# A minibinder at the amino terminus of photoactive yellow protein

The surface covered by the binder lay at the beginning of the target's chain: a short terminal strand, flanked by helical and loop residues. The target was photoactive yellow protein from Pseudomonadota, and the binder was a 90-residue miniprotein. All structures and binding effects described here were computed, and however plausible, they remain unmeasured predictions.

Target sequence: MEIVQFGSNDIENKLASMDKGQLDDVAFGAIQLDGSGKIIQYNAAEGDITGRDPSAVVGKNFFTDVAPCTNSSEFKGKFDEGVKNGDLNTMFEYTFDYEMKPTKVKVHMKKALSGDSYWVFVKRL

Starting binder sequence: GRKERFIRALAEKLRRRGVDLTENDVRELIALLFGEGVKDDASRSRIKNVLENDRDIFIEAFKEVLAENGMSLVNVKGFREYLRRLARRL

A model of the two together, with the target as the first chain:
Amino acid sequence: MEIVQFGSNDIENKLASMDKGQLDDVAFGAIQLDGSGKIIQYNAAEGDITGRDPSAVVGKNFFTDVAPCTNSSEFKGKFDEGVKNGDLNTMFEYTFDYEMKPTKVKVHMKKALSGDSYWVFVKRL
Amino acid sequence: GRKERFIRALAEKLRRRGVDLTENDVRELIALLFGEGVKDDASRSRIKNVLENDRDIFIEAFKEVLAENGMSLVNVKGFREYLRRLARRL
């Protein structure tokens, strides 16, 4: 029996073996980005939180195209610093409000096991 | 604490779905899932019956409690097969 938990220290290990269907079964939002913020994966739970269609957003930039409310020092700034330093692992609260009802969330950003990619995990507060 | 609240929530969700396990039965079942044995013979019998006859009801209740705690099963189909195998051993 394998269980994945939001905010766990080994979350990137658990997700490394997941296919798209498994990622869509995860109960919290999961977004995989490259270092520039281009969306590699966007799961069903995140679509439920934000009202976005996961298939429509892959390949777009998270910070400029899909979630411009995150283009801030408190979110993108932390992402960019973690990418630069190669040690992204941070957790904070945020409010998503772009083309959606303002929603307070907890965010966990962490470097993925695969080389140049990064996870953004999201759960409602 | 957290373990006891999980057990109580799971028992409540199961009861709402017509599966009548005590909190001790649920505690023993959770221990079984993590590789421990079931020590109480009455609990073993009730757990075996649930895993054989109400497996999908159990899975849905378990998934709901996990989700309320920020957790998810990685492989639901594999978990269903795991439960089937556990029932055979009880």
């Amino acid at each position: 029996m394998e269980i994945v938990q939001f905010g766990s220290n080994d979350i990137e290990n658990k997700l490394a073996s997941m296919d798209k269907g498994q990622l869509d079964d995860v109960a919290f939002g999961a977004i995989q980005l490259d270092g520039s913020g281009k969306i590699i994966q966007y799961n069903a739970a995140e679509g439920d939180i934000t009202g976005r269609d996961p298939s429509a957003v892959v390949g777009k930039n998270f910070f400029t195209d899909v979630a411009p409310c995150t283009n801030s020092s408190e979110f993108k700034g932390k992402f960019d610093e973690g990418v630069k330093n190669g040690d992204l692992n941070t957790m904070f609260e945020y409010t998503f409000d772009y083309e959606m009802k303002p929603t307070k969330v907890k965010v966990h950003m962490k470097k993925a096991l695969s080389g140049d990619s990064y996870w953004v995990f999201v759960k409602r507060l | 604490g957290r373990k006891e609240r999980f057990i109580r929530a799971l028992a409540e969700k199961l009861r709402r779905r017509g599966v009548d396990l005590t909190e001790n039965d649920v505690r023993e079942l959770i221990a079984l899932l993590f590789g421990e044995g079931v020590k109480d013979d009455a609990s073993r019998s009730r757990i075996k019956n649930v895993l054989e006859n109400d497996r999908d009801i159990f899975i849905e209740a378990f998934k709901e409690v996990l989700a309320e705690n920020g957790m998810s099963l990685v492989n639901v189909k594999g978990f269903r097969e795991y439960l089937r195998r556990l029932a055979r051993r009880l």

In the starting model, binder residues G70, S72 and V74 made backbone hydrogen bonds with target F6, V4 and E2, respectively, as paired strands do. Binder L33, F34, F62, L73, F79 and Y82 surrounded the side of target M1. Each candidate was made from the best design so far, the incumbent, and compared with it.

## F79L

F79, in the binder's fourth helix, lay against target M1. With leucine there, predicted binding was much weaker, and no reliable placement was found for the binder. The smaller side chain may have left a gap where the aromatic ring had supported the methionine.

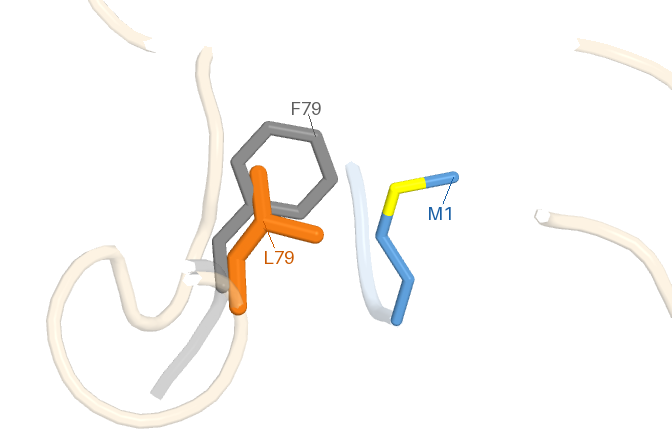
F79L beside target M1, with the old side chain gray, the new one orange and target residues blue, as in all the close-ups. Here and below, any dashes link polar atoms that lie close in one sampled model; the text goes by what most predictions agree on, which may be fewer bonds.

## F34W and V74R

F34, in the second helix, touched target M1. The loop residue V74 contacted target E2, I3, V4 and M18, and its backbone hydrogen-bonded to E2 and Q22. The pair brought a large predicted loss and left the binding geometry uncertain. Either enlarged side chain could have crowded the interface.

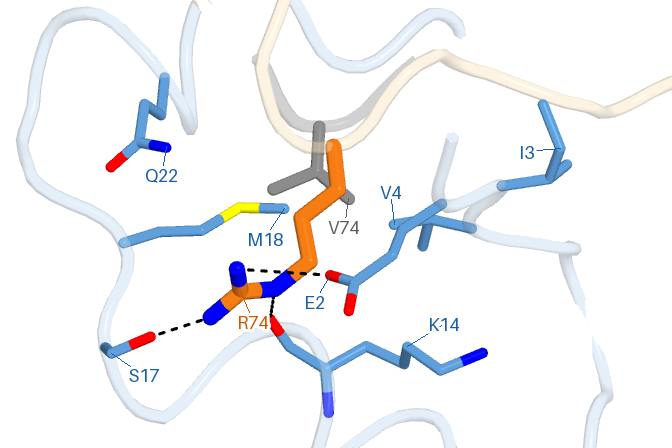
V74R with target E2, I3, V4, K14, S17, M18 and Q22.

## L33V

L33, also in the second helix, rested against target M1. This candidate scored below the incumbent and could not be positioned with confidence. Valine is shorter and less suited to helices, so the local packing may have suffered.

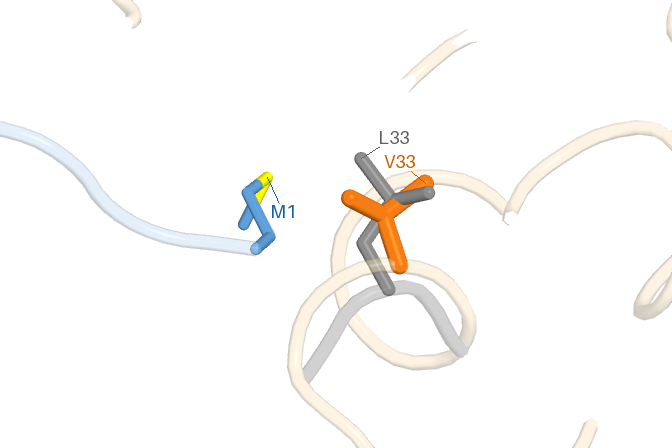
L33V near target M1, with the variant laid onto the earlier design's pose.

## R2K

R2, in the binder's first helix, only grazed target Q5. Predicted binding was essentially unchanged. Lysine kept the positive charge but made no persistent contact, suggesting that the arginine's touch had been incidental.

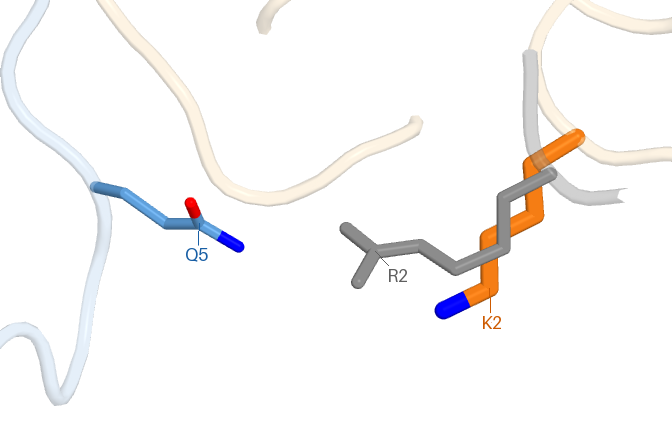
R2K near target Q5.

## M71T and F79I

M71, on the binder's strand, lay across target I3 and Q5, while F79 met target M1. Together the replacements were predicted to impair binding severely, and no dependable complex emerged. Losing the ring at 79 might have sufficed, as with F79L, so the effect of threonine remained unknown.

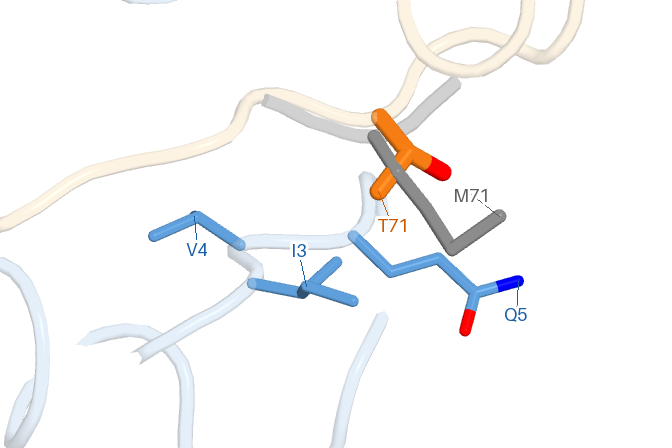
M71T with target I3, V4 and Q5.

## L33R

Arginine replaced the leucine that adjoined target M1. The predicted effect was strongly negative, with the binder's position unresolved. A long, charged side chain probably fitted poorly among these nonpolar neighbours.

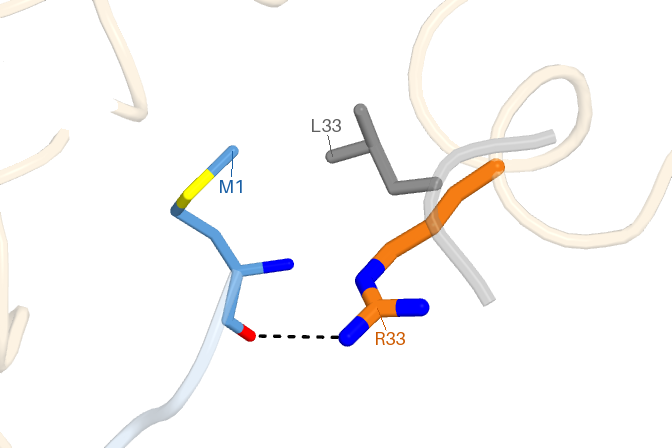
L33R beside target M1.

## F34V

Here the ring of F34, in contact with target M1, gave way to valine. The candidate scored level with the incumbent. V34 merely brushed M1, and binder L33 lost its contact with that residue too. The ring thus seemed dispensable, and the earlier sensitivity of L33 may have reflected packing within the binder as much as contact with the target.

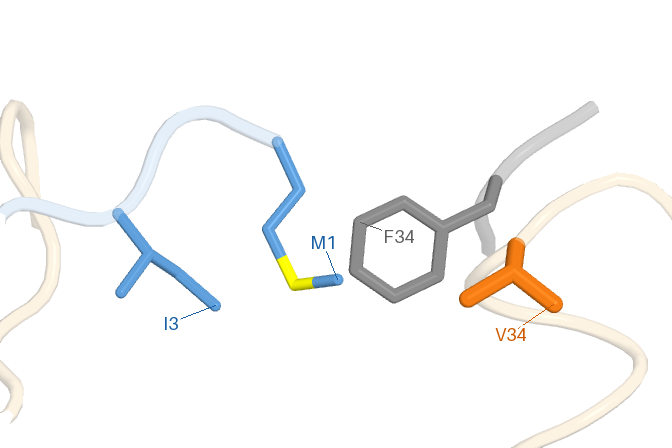
F34V with target M1 and I3.

## F34L and Y82L

Both F34 and Y82, the latter in the fourth helix, bordered target M1. Exchanging them for leucines made little difference to predicted binding. Each leucine touched M1 only lightly, which suggested that these rings mattered less than that of F79.

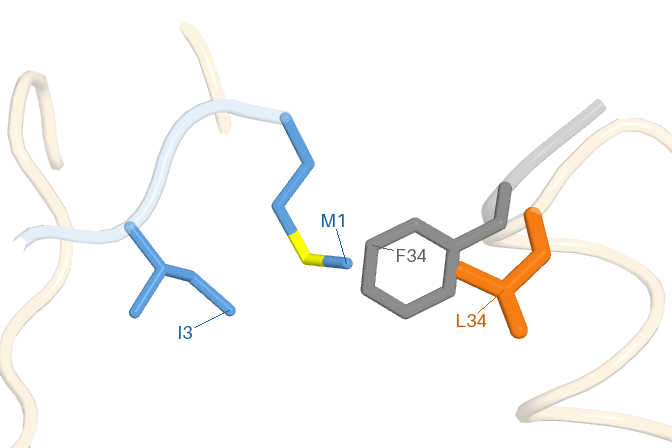
F34L with target M1 and I3.

## S72V

The strand residue S72 paired with the backbone of target V4, touched V26 and hydrogen-bonded to the backbone of A27. A large predicted loss followed, and the model settled on no trustworthy arrangement. Although valine suits strands, it lacks the hydroxyl that probably engaged A27 and needs more room than serine.

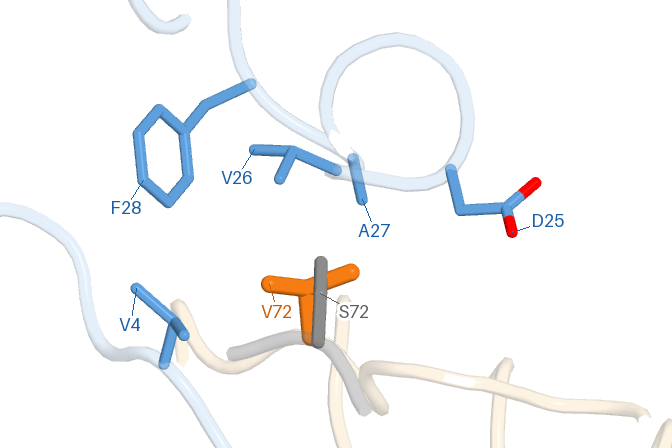
S72V with target V4, D25, V26, A27 and F28.

## V74N

Asparagine replaced the valine nestled among target E2, I3, V4 and M18. This candidate scored far below the incumbent, with no well-defined binding mode. Since the two side chains are similar in size, the likely cost was placing a polar amide on a largely nonpolar patch. Arginine may have posed a similar problem earlier.

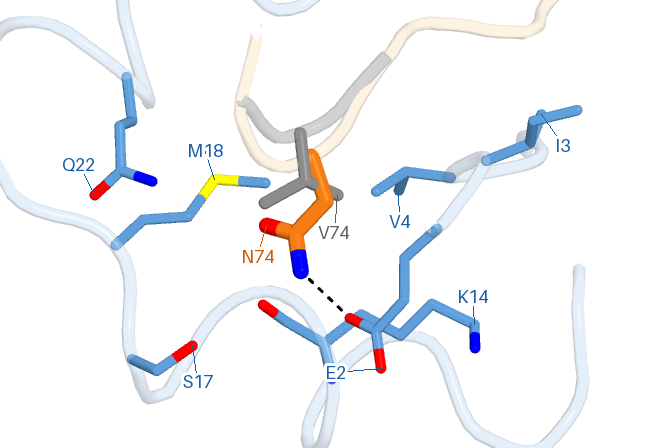
V74N with target E2, I3, V4, K14, S17, M18 and Q22.

## Y82E

Y82 had leaned against target M1. With glutamate in its place, predicted binding was stronger, and this candidate became the incumbent. E82 still touched M1 and added a hydrogen bond to its backbone. A carboxylate is a natural partner for the chain's terminal amino group, which could explain a gain that leucine had not offered.

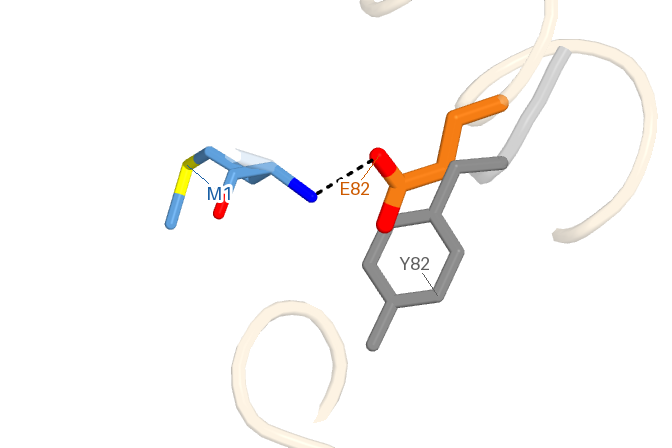
Y82E beside target M1.

## L33E and G70E

On the incumbent carrying Y82E, glutamates replaced L33, next to target M1, and the loop residue G70, whose backbone bonded to target F6. The predicted effect was negative. E33 made no lasting target contact, whereas E70 kept the F6 bond and formed a salt bridge with target K123. Given the earlier results at 33, losing leucine probably outweighed any benefit of the bridge, though neither replacement was tested alone.

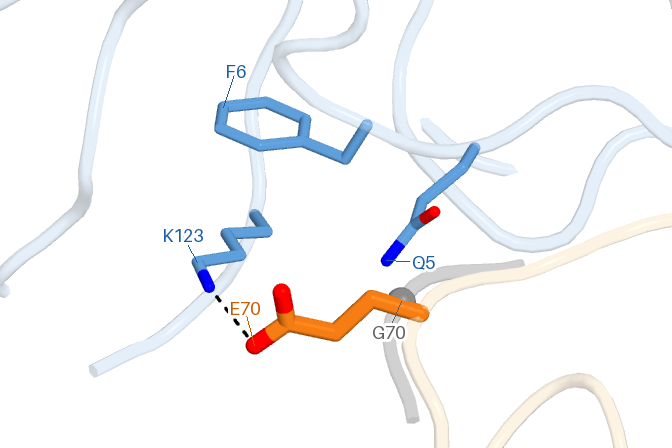
G70E with target Q5, F6 and K123.

## L66G

L66, in the third helix, made only glancing contact with target I3. Glycine was predicted to impair binding greatly, and the binder had no convincing position. So faint a contact hardly explained the loss; glycine more likely destabilized the helix or left a cavity in the binder.

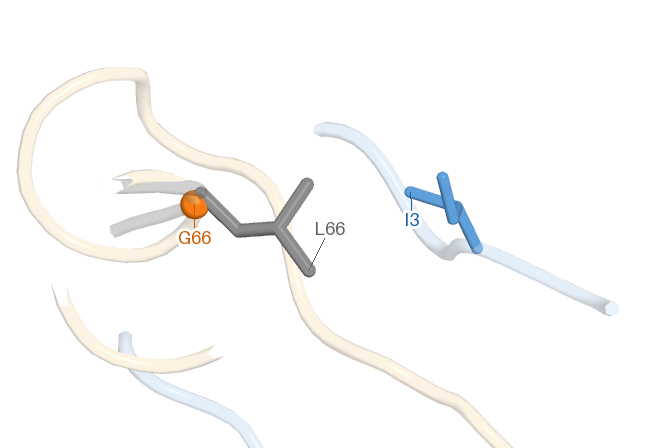
L66G near target I3.

## F62Y and S72F

F62, in the third helix, touched target M1, and S72 engaged target V4, V26 and A27. The combination gave a predicted loss. Y62 still met M1, while F72 kept the V4 backbone bond and spread over target F6, A27, F28 and K123, without serine's contact with V26 or its bond to A27.

Elsewhere, binder L66 closed on target I3, and the backbones of G70 and L73 gained bonds to target Q5 and A27, respectively. However, M71 lost target Q5, and V74 lost target I3 and M18. The bulky ring may have shifted the strand unfavorably despite the new contacts, although the tyrosine could have contributed.

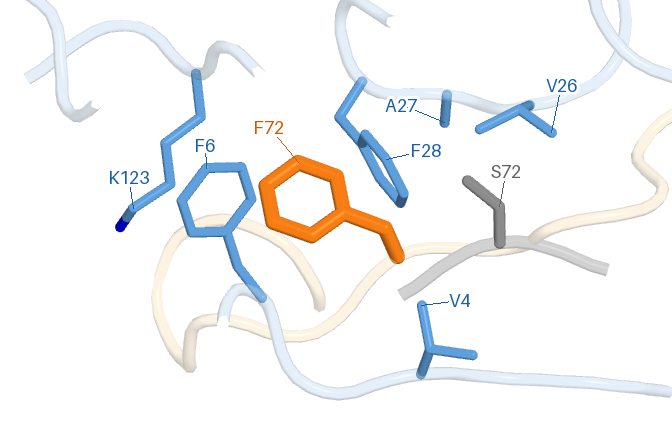
S72F with target V4, F6, V26, A27, F28 and K123.

## L33F and M71H

Rings replaced L33, beside target M1, and M71, which spanned target I3 and Q5. Predicted binding was far weaker, and the complex could not be modelled reliably. Either rigid ring might have fitted badly in space shaped around a more flexible side chain.

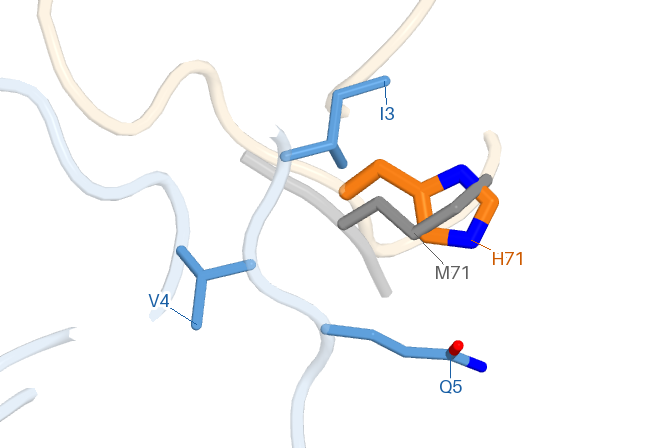
M71H with target I3, V4 and Q5.

## E52L and G70D

E52, in the third helix, had no regular contact with the target, and G70 bonded to target F6 through its backbone. The pair produced a large predicted gain and became the incumbent. L52 remained off the interface, while D70 preserved the F6 bond, lay against target K123 and formed a salt bridge with it. That bridge, now with L33 intact, was a plausible source of the gain. Leucine at 52 might also have stabilized the binder, however, and the two effects were not separated.

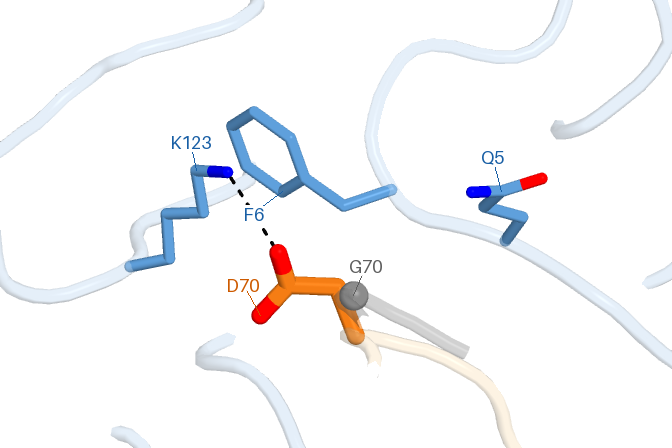
G70D with target Q5, F6 and K123.

## The resulting design

The best design overall carried E52L, G70D and Y82E. It scored far above the starting binder, and its interface was predicted with confidence. The strand pairing persisted, while binder V74 now also touched target K14 and no longer bonded to Q22.

Final binder sequence: GRKERFIRALAEKLRRRGVDLTENDVRELIALLFGEGVKDDASRSRIKNVLLNDRDIFIEAFKEVLAENDMSLVNVKGFREELRRLARRL

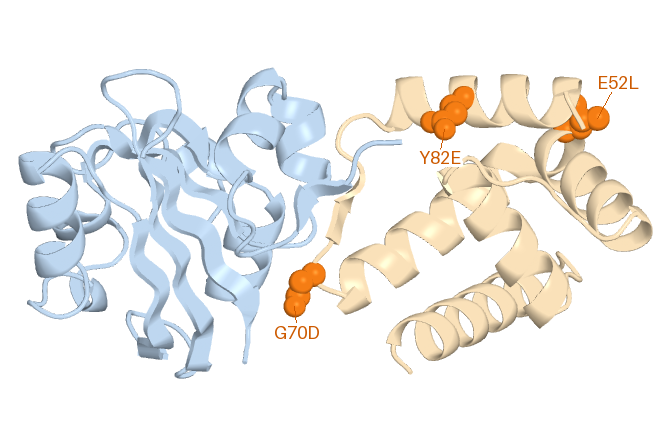
The whole final complex, with the target pale blue, the binder pale orange and the side chains that differ from the start shown as orange spheres.

## What the target asked of a binder

The predictions favored a strand paired with the backbone of target E2, V4 and F6. Along it, they favored a small serine at binder position 72, beside target A27, and a compact nonpolar valine at 74, against target I3, V4 and M18. M71 covered target I3 and Q5, though it was never replaced alone.

Around target M1, the preferred arrangement was a nonpolar enclosure of binder L33, F62, L73 and F79, with leucine at 33 and the ring at 79 best left intact. Position 34 tolerated smaller hydrophobic residues. Acidic side chains appeared to suit two sites: 82, at the backbone of target M1, and, less certainly because it was never changed alone, 70, opposite target K123.

The predictions argued against charge at binder position 33, polar groups at 74, larger hydrophobic residues at 72 and glycine at 66, where even a residue scarcely touching the target seemed necessary to support the fold.